Designing a minibinder against the tail assembly chaperone

Target, tail assembly chaperone: MSFKVTLSERLPDFQLPVKFVLPNGVEATFAFTVKALTSSELNATLKNAEKQTGAQFVKSLASGWELEDEFNDENINKLVDSYPAVVGGLISTYTQALAGYRVKN

Starting binder: SIEEVRQLEAFVKAMLRVFRRIIRKFYERQGGANEEYYEALVRQSDRIERESEELIEELFAAVQ

Predicted structure:
Amino acid sequence: MSFKVTLSERLPDFQLPVKFVLPNGVEATFAFTVKALTSSELNATLKNAEKQTGAQFVKSLASGWELEDEFNDENINKLVDSYPAVVGGLISTYTQALAGYRVKN
Amino acid sequence: SIEEVRQLEAFVKAMLRVFRRIIRKFYERQGGANEEYYEALVRQSDRIERESEELIEELFAAVQ
Repeated sequence: MSFKVTLSERLPDFQLPVKFVLPNGVEATFAFTVKALTSSELNATLKNAEKQTGAQFVKSLASGWELEDEFNDENINKLVDSYPAVVGGLISTYTQALAGYRVKN
Repeated sequence: SIEEVRQLEAFVKAMLRVFRRIIRKFYERQGGANEEYYEALVRQSDRIERESEELIEELFAAVQ
């Protein structure tokens, strides 16, 4: 077998460190593994945004995280319910990543 | 391209609507008990919106 080539328009998932403020005022840092969404995937997320639960929204952007806990709907909902600021951090940081990706490319 | 920047703009606005819905549900679930944190979440959403608008304006200028 000489080599295997996977043809894909989609870039590999990447690490996205997110900062957010806890209720006690302390700043936390938390890393997601996020998807390099294509234009069609971005459009699909747009269409579904109003219908999504917190876990569905997070999973639309992310494929994993650095926590020891399993990356699943139950645990994502626990995180979002306890620390909603993490969603804001994800949005802010992901937007900056998309801007850099699109402008530079 | 201008189309890519417009798509990013629409995406950010959609994401902000999701975040604000999550903030509202958080507040309703707490019965108003965490007013200070709720206000901080609202301020975070407003800051993201402002920073996003500035970023989007810069991107539109860059693609001319």

All structures and binding effects here are computational predictions, with no experimental measurements behind them.

Design 1. Glu4Phe with Phe26Met leaves predicted binding about the same. The binder's Glu4 only grazes target Arg102, whereas Phe4 packs against it and target Leu98. Met26 takes over the contact with target Pro84. Binder Gln7 loses some hydrogen bonds, which may offset the added packing. The starting sequence remains the working design.

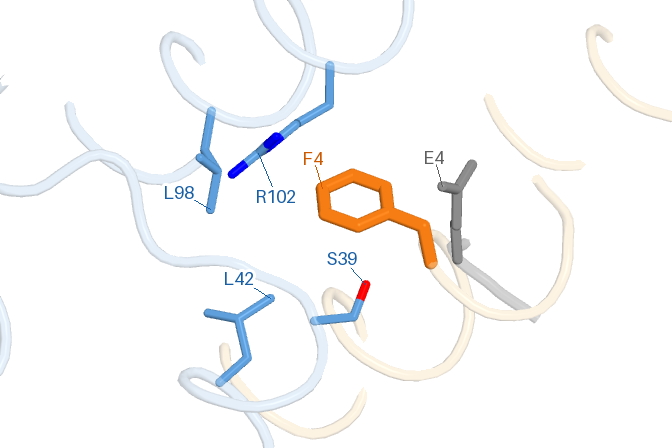
Glu4Phe near target Ser39, Leu42, Leu98 and Arg102, with the old side chain gray, the new one orange and target residues blue. These views use one predicted model apiece and draw its polar contacts as dashes; the text counts only contacts that most of the models share.

Design 2. Ala14Pro, Phe19His and Leu55Ser make predicted binding much weaker and are dropped. Pro14 still meets target Leu46, but proline tends to disrupt a helix. His19 hydrogen-bonds to the target's Gly88 backbone, yet brings polarity to the greasy patch at Val87 and Ile91. Ser55 loses target Ala99. Any of these could contribute.

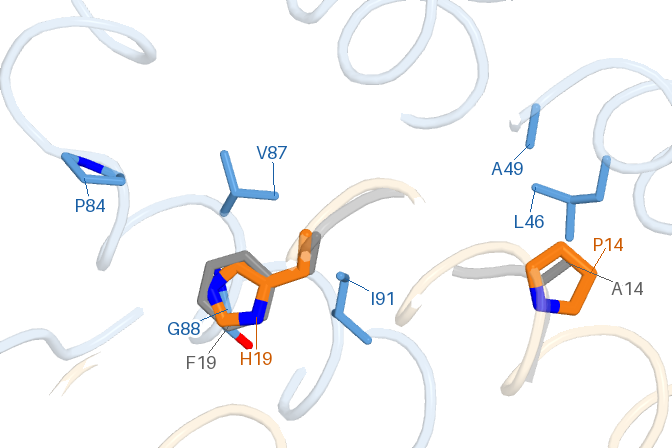
Phe19His and Ala14Pro with target Leu46, Val87, Gly88 and Ile91.

Design 3. With Gln7His and Glu51His, the binder scores about level with the working design, which stays. Gln7 hydrogen-bonds to target Ser39, Asn43 and Arg102, while His7 just brushes Ser39. Position 51 loses a marginal contact with target Ser92. The Gln7 network therefore seems dispensable.

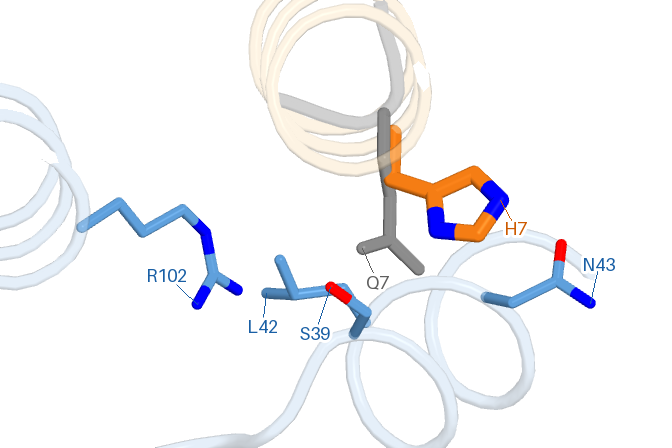
Gln7His with target Ser39, Leu42, Asn43 and Arg102.

Design 4. Phe11Leu plus Glu58Arg gives no clear change in predicted binding, and neither is kept. Binder Phe11 sits among target Leu42, Thr45, Leu46, Leu61, Tyr94 and Leu98. Leucine retains only Thr45 and Leu46, and position 58 stays off the interface. The contacts don't explain why so much lost packing is tolerated.

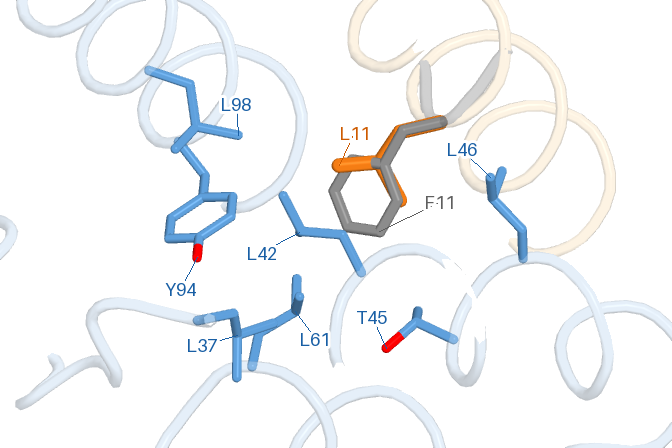
Phe11Leu with target Leu42, Thr45, Leu46, Leu61, Tyr94 and Leu98.

Design 5. Met15Ala and Phe26Trp yield a better predicted binder, which becomes the working design. Ala15 touches target Phe57 and Ile91 as methionine did, and Trp26 stays on target Pro84. Helix-friendly alanine may seat more easily, or the broader ring may cover the proline better, but the unchanged partners cannot settle which.

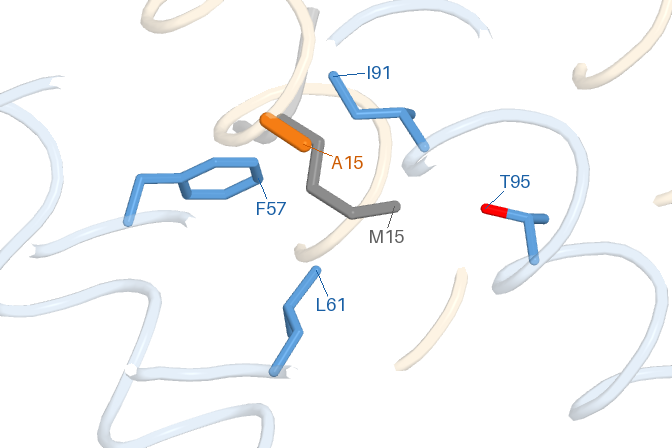
Met15Ala with target Phe57, Leu61, Ile91 and Thr95.

Design 6. Predicted binding holds roughly steady with Glu4Asp, Ile22Val and Asn34Gly, so none is adopted. Asp4 turns a glancing contact with target Ser39 into a hydrogen bond. The smaller Val22 keeps target Val80 and trades Val87 for Pro84, apparently an even exchange. Binder loop position 34 has no stable target contact either way.

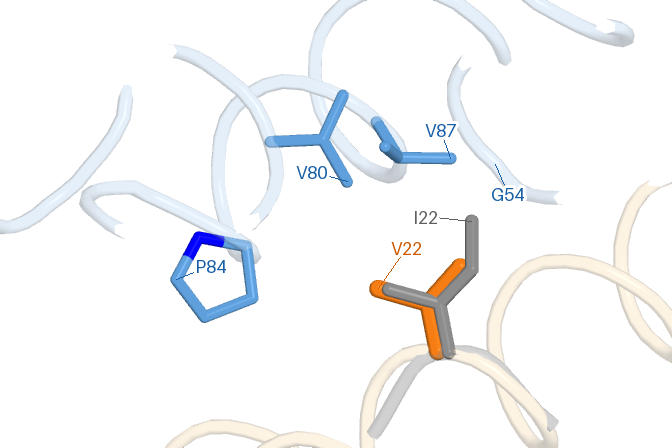
Ile22Val with target Val80, Pro84 and Val87.

Design 7. The pair Leu8Asn and Trp26Ile scores below the working design and is discarded. Binder Leu8 rests on target Thr95, Leu98 and Ala99, a largely nonpolar surface that the polar asparagine hardly engages. Ile26 still reaches target Pro84, but binder Tyr37 loses its hold on target Val21 and Leu22. Either mutation could be responsible.

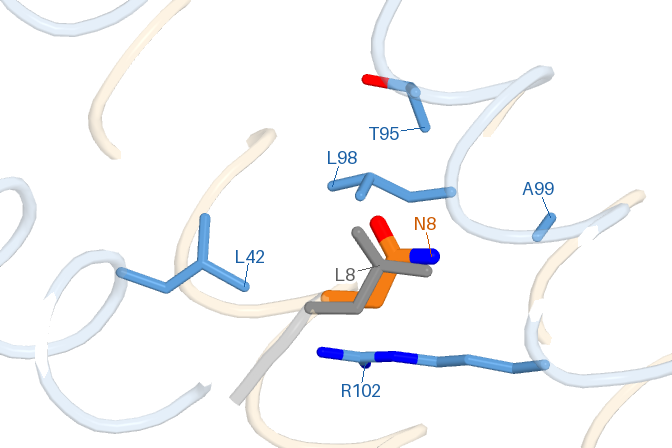
Leu8Asn with target Thr95, Leu98, Ala99 and Arg102.

Design 8. Ala15Glu with Phe19Met makes a poorer predicted binder, and the working design stands. Both positions keep their partners: target Phe57 and Ile91 for Glu15, and Val87, Gly88 and Ile91 for Met19. The likely cost is stripping water from a carboxylate beside hydrophobic side chains, though losing the aromatic ring may also matter.

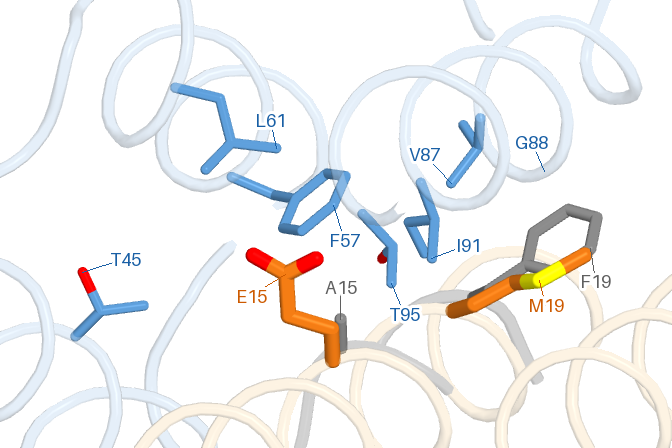
Phe19Met and Ala15Glu with target Phe57, Val87, Gly88 and Ile91.

Design 9. Glu4Ala, Trp26Phe and Tyr37Gln together leave predicted binding essentially unchanged and are not retained. Position 4 remains peripheral, and Phe26 keeps target Pro84. Gln37 holds target Pro23 but gives up tyrosine's backbone hydrogen bond to Val21 and its packing on Val21 and Leu22. Neither Trp26 nor Tyr37 looks essential.

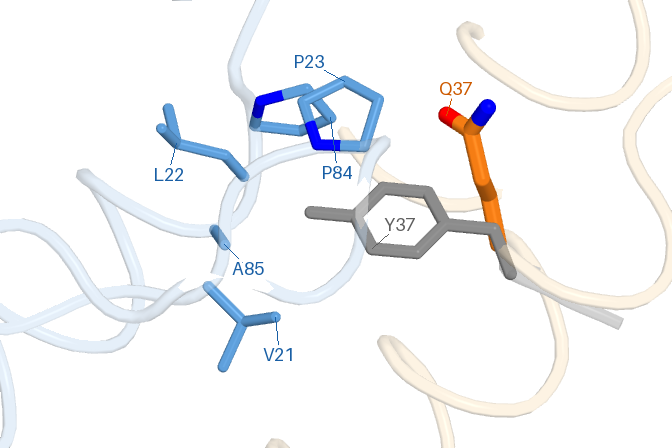
Tyr37Gln with target Val21, Leu22 and Pro23.

Design 10. Phe11Glu and Ala62Ile score far below the working design and are set aside. Glu11 forms a salt bridge with target Arg102 but loses Thr45, Leu61 and Tyr94. Since position 62 makes no lasting target contact, the probable cause is a charge in a hydrophobic pocket, for which the salt bridge seems poor compensation.

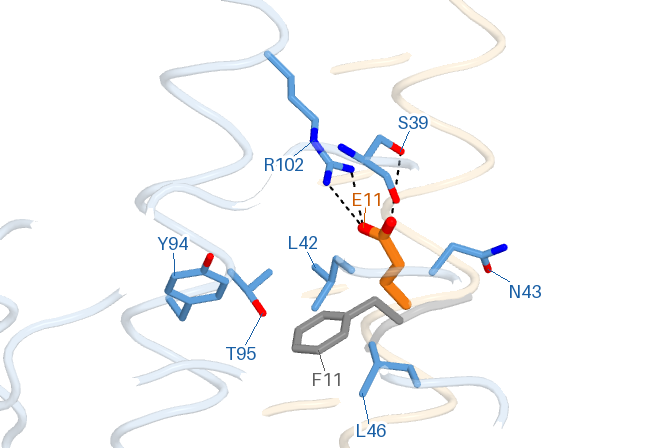
Phe11Glu with target Leu42, Leu46, Tyr94 and Arg102.

Design 11. Predicted binding is weaker with Phe11Met, Ala14Phe and Tyr37His, so the working design stays. Met11 keeps only target Leu42 and Tyr94, and His37 only target Pro23. Phe14 adds target Ala49 to its Leu46 contact, but binder Val18 and Arg21 lose Ala49 contacts, suggesting that the bulkier side chain displaces its neighbors.

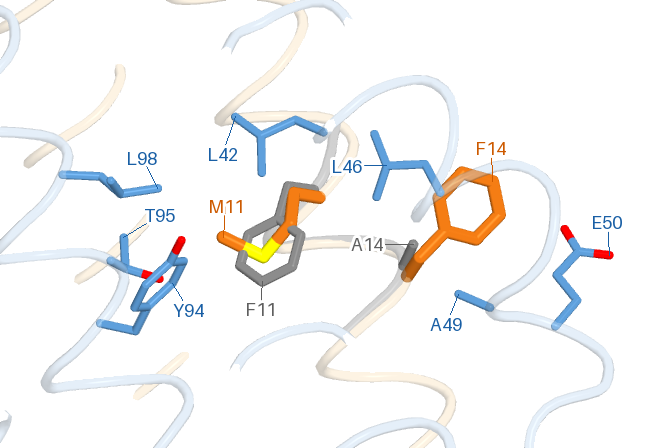
Phe11Met and Ala14Phe with target Leu42, Leu46, Ala49 and Tyr94.

Design 12. Combining Phe11Tyr and Phe19Gln gives a poorer predicted binder that is not carried forward. Tyr11 keeps target Leu42 and Leu46 but loses Thr45, Leu61 and Tyr94, perhaps because the pocket accommodates a hydroxyl badly. Gln19 lies against the same target Val87, Gly88 and Ile91 as phenylalanine. Both mutations put polar groups on nonpolar surfaces.

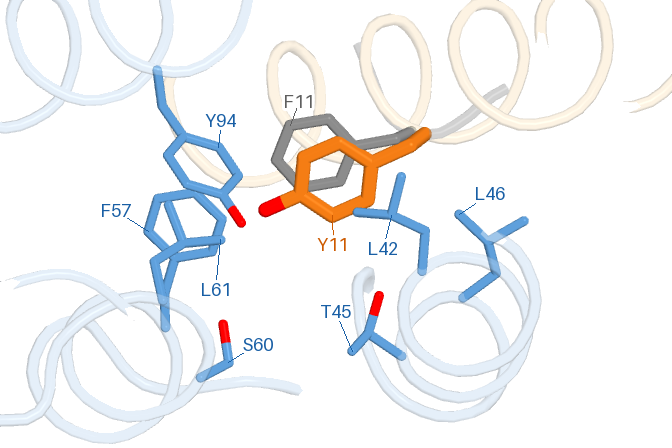
Phe11Tyr with target Leu42, Thr45, Leu46, Leu61 and Tyr94.

Design 13. Leu8Arg, Arg21Tyr and Leu41Val weaken predicted binding and are left behind. Arg8 abandons leucine's packing site and sits near target Arg102, where like charges should repel. Tyr21 leans on target Lys51 in place of arginine's hydrogen bonds to the backbone of target Ala49, Glu50 and Gln52. Val41 loses target Pro84. Each is a plausible cost.

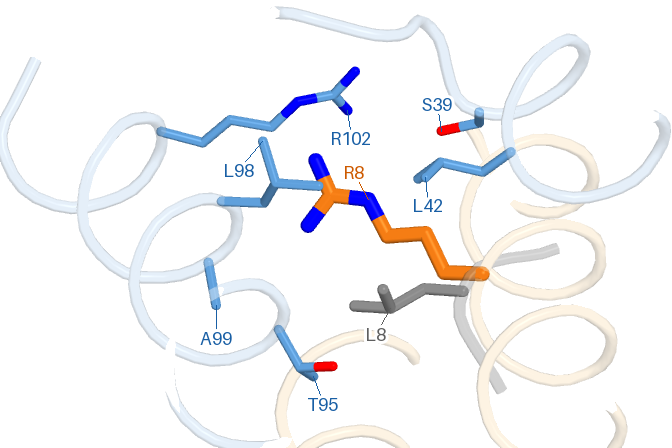
Leu8Arg with target Thr95, Leu98, Ala99 and Arg102.

Design 14. Carrying Gln7Phe, Ala15Asp and Val63Tyr, the binder scores below the working design, which is retained. Phe7 swaps a hydrogen bond to target Ser39 for packing on Asn43, and Tyr63 newly reaches target Val103. Asp15 places an acid against target Phe57 and Ile91, as in design 8, making it the leading suspect.

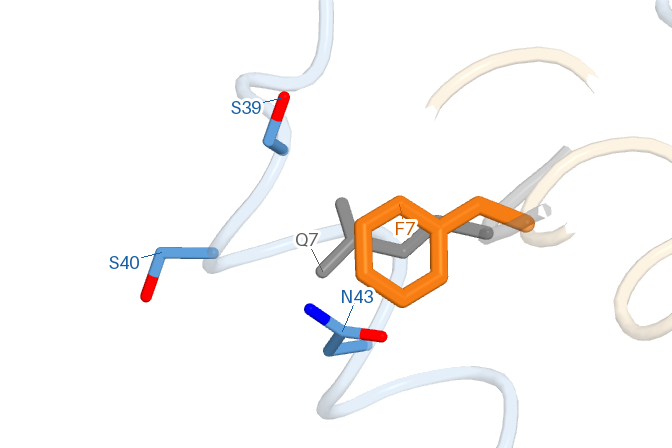
Gln7Phe with target Ser39, Ser40 and Asn43.

Design 15. Glu4Ala, Ile22Val and Tyr27His make predicted binding stronger, and this becomes the working design. Ala4 skims the target surface, Val22 again trades target Val87 for Pro84, and position 27 has no steady contact before or after. Binder Val5 gains target Val103, and Gln7 regains target Leu42. Ala4 and Val22 each appeared in neutral designs, so His27 or the combination may help indirectly.

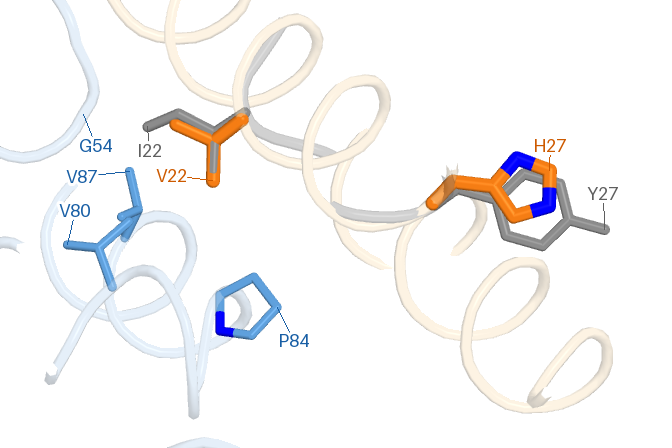
Ile22Val and Tyr27His with target Val80, Pro84 and Val87.

Design 16. Leu8Thr, Phe11Val and Val63Leu produce a much poorer predicted binder and are dropped. Thr8 hydrogen-bonds to target Arg102 but gives up Thr95, Leu98 and Ala99. Val11 loses target Phe57, Leu61, Tyr94 and Leu98, while position 63 loses only a faint touch on target Val103. Shrinking neighboring hydrophobic anchors probably leaves this end underpacked.

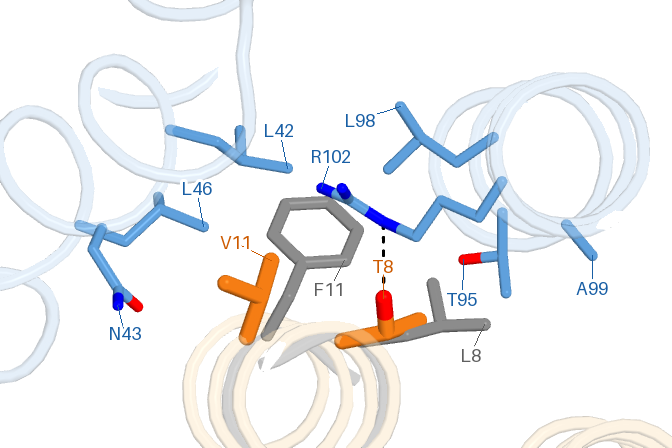
Phe11Val and Leu8Thr with target Leu42, Leu46, Thr95, Leu98, Ala99 and Arg102.

Design 17. With Phe11Leu, Ala15Met and Trp26Phe, predicted binding is weaker, and the working design stands. Leu11 again touches only target Thr45 and Leu46, while Met15 and Phe26 keep their positions' partners. Leu11 and Phe26 were tolerated in designs 4 and 9, hinting that alanine at 15 matters, though no design isolates it.

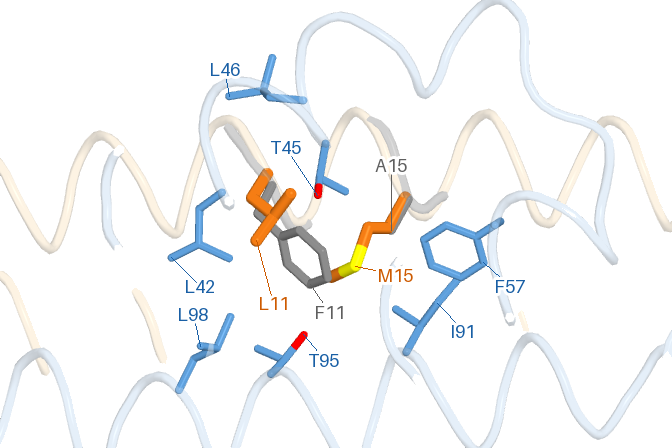
Phe11Leu and Ala15Met with target Thr45, Leu46, Phe57 and Ile91.

The best overall is design 15, carrying Glu4Ala, Met15Ala, Ile22Val, Phe26Trp and Tyr27His. Its predicted binding is much stronger than the starting binder's, and its interface is modelled with confidence.

Final binder: SIEAVRQLEAFVKAALRVFRRVIRKWHERQGGANEEYYEALVRQSDRIERESEELIEELFAAVQ

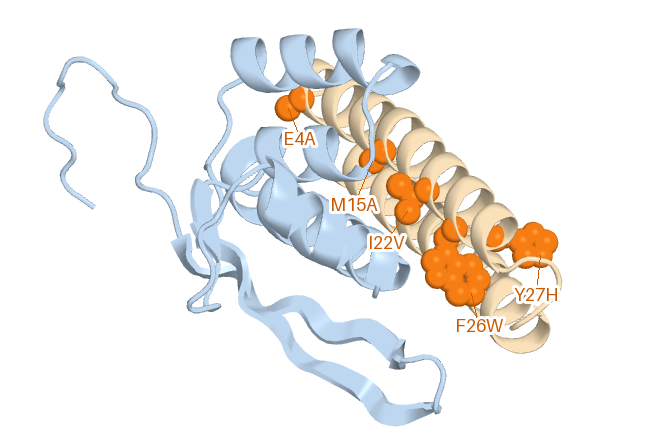
The final complex, with the target pale blue, the binder pale orange and side chains that differ from the start as orange spheres.

For this target, the predictions favor a hydrophobic face along the binder's first helix. Leu8 covers target Thr95, Leu98 and Ala99. Phe11 fills the pocket lined by target Leu42, Leu46, Phe57, Leu61 and Tyr94, and Phe19 lies over target Val87, Gly88 and Ile91. Between them, position 15 appears to want a small, uncharged residue. Valine or isoleucine suits position 22, and tryptophan or phenylalanine suits 26, by target Pro84.

Around that face, the best design keeps binder Arg17 and Arg29 paired with target Glu50 and Asp81, although neither is tested by mutation. Binder positions 4, 7 and 37 look more forgiving.

The predictions argue against acids at 11 or 15, polar replacements at 8 or 19, valine or tyrosine at 11, and proline within the helix. These lessons come from combined mutations, but they agree that a new hydrogen bond or salt bridge is unlikely to repay lost hydrophobic packing here.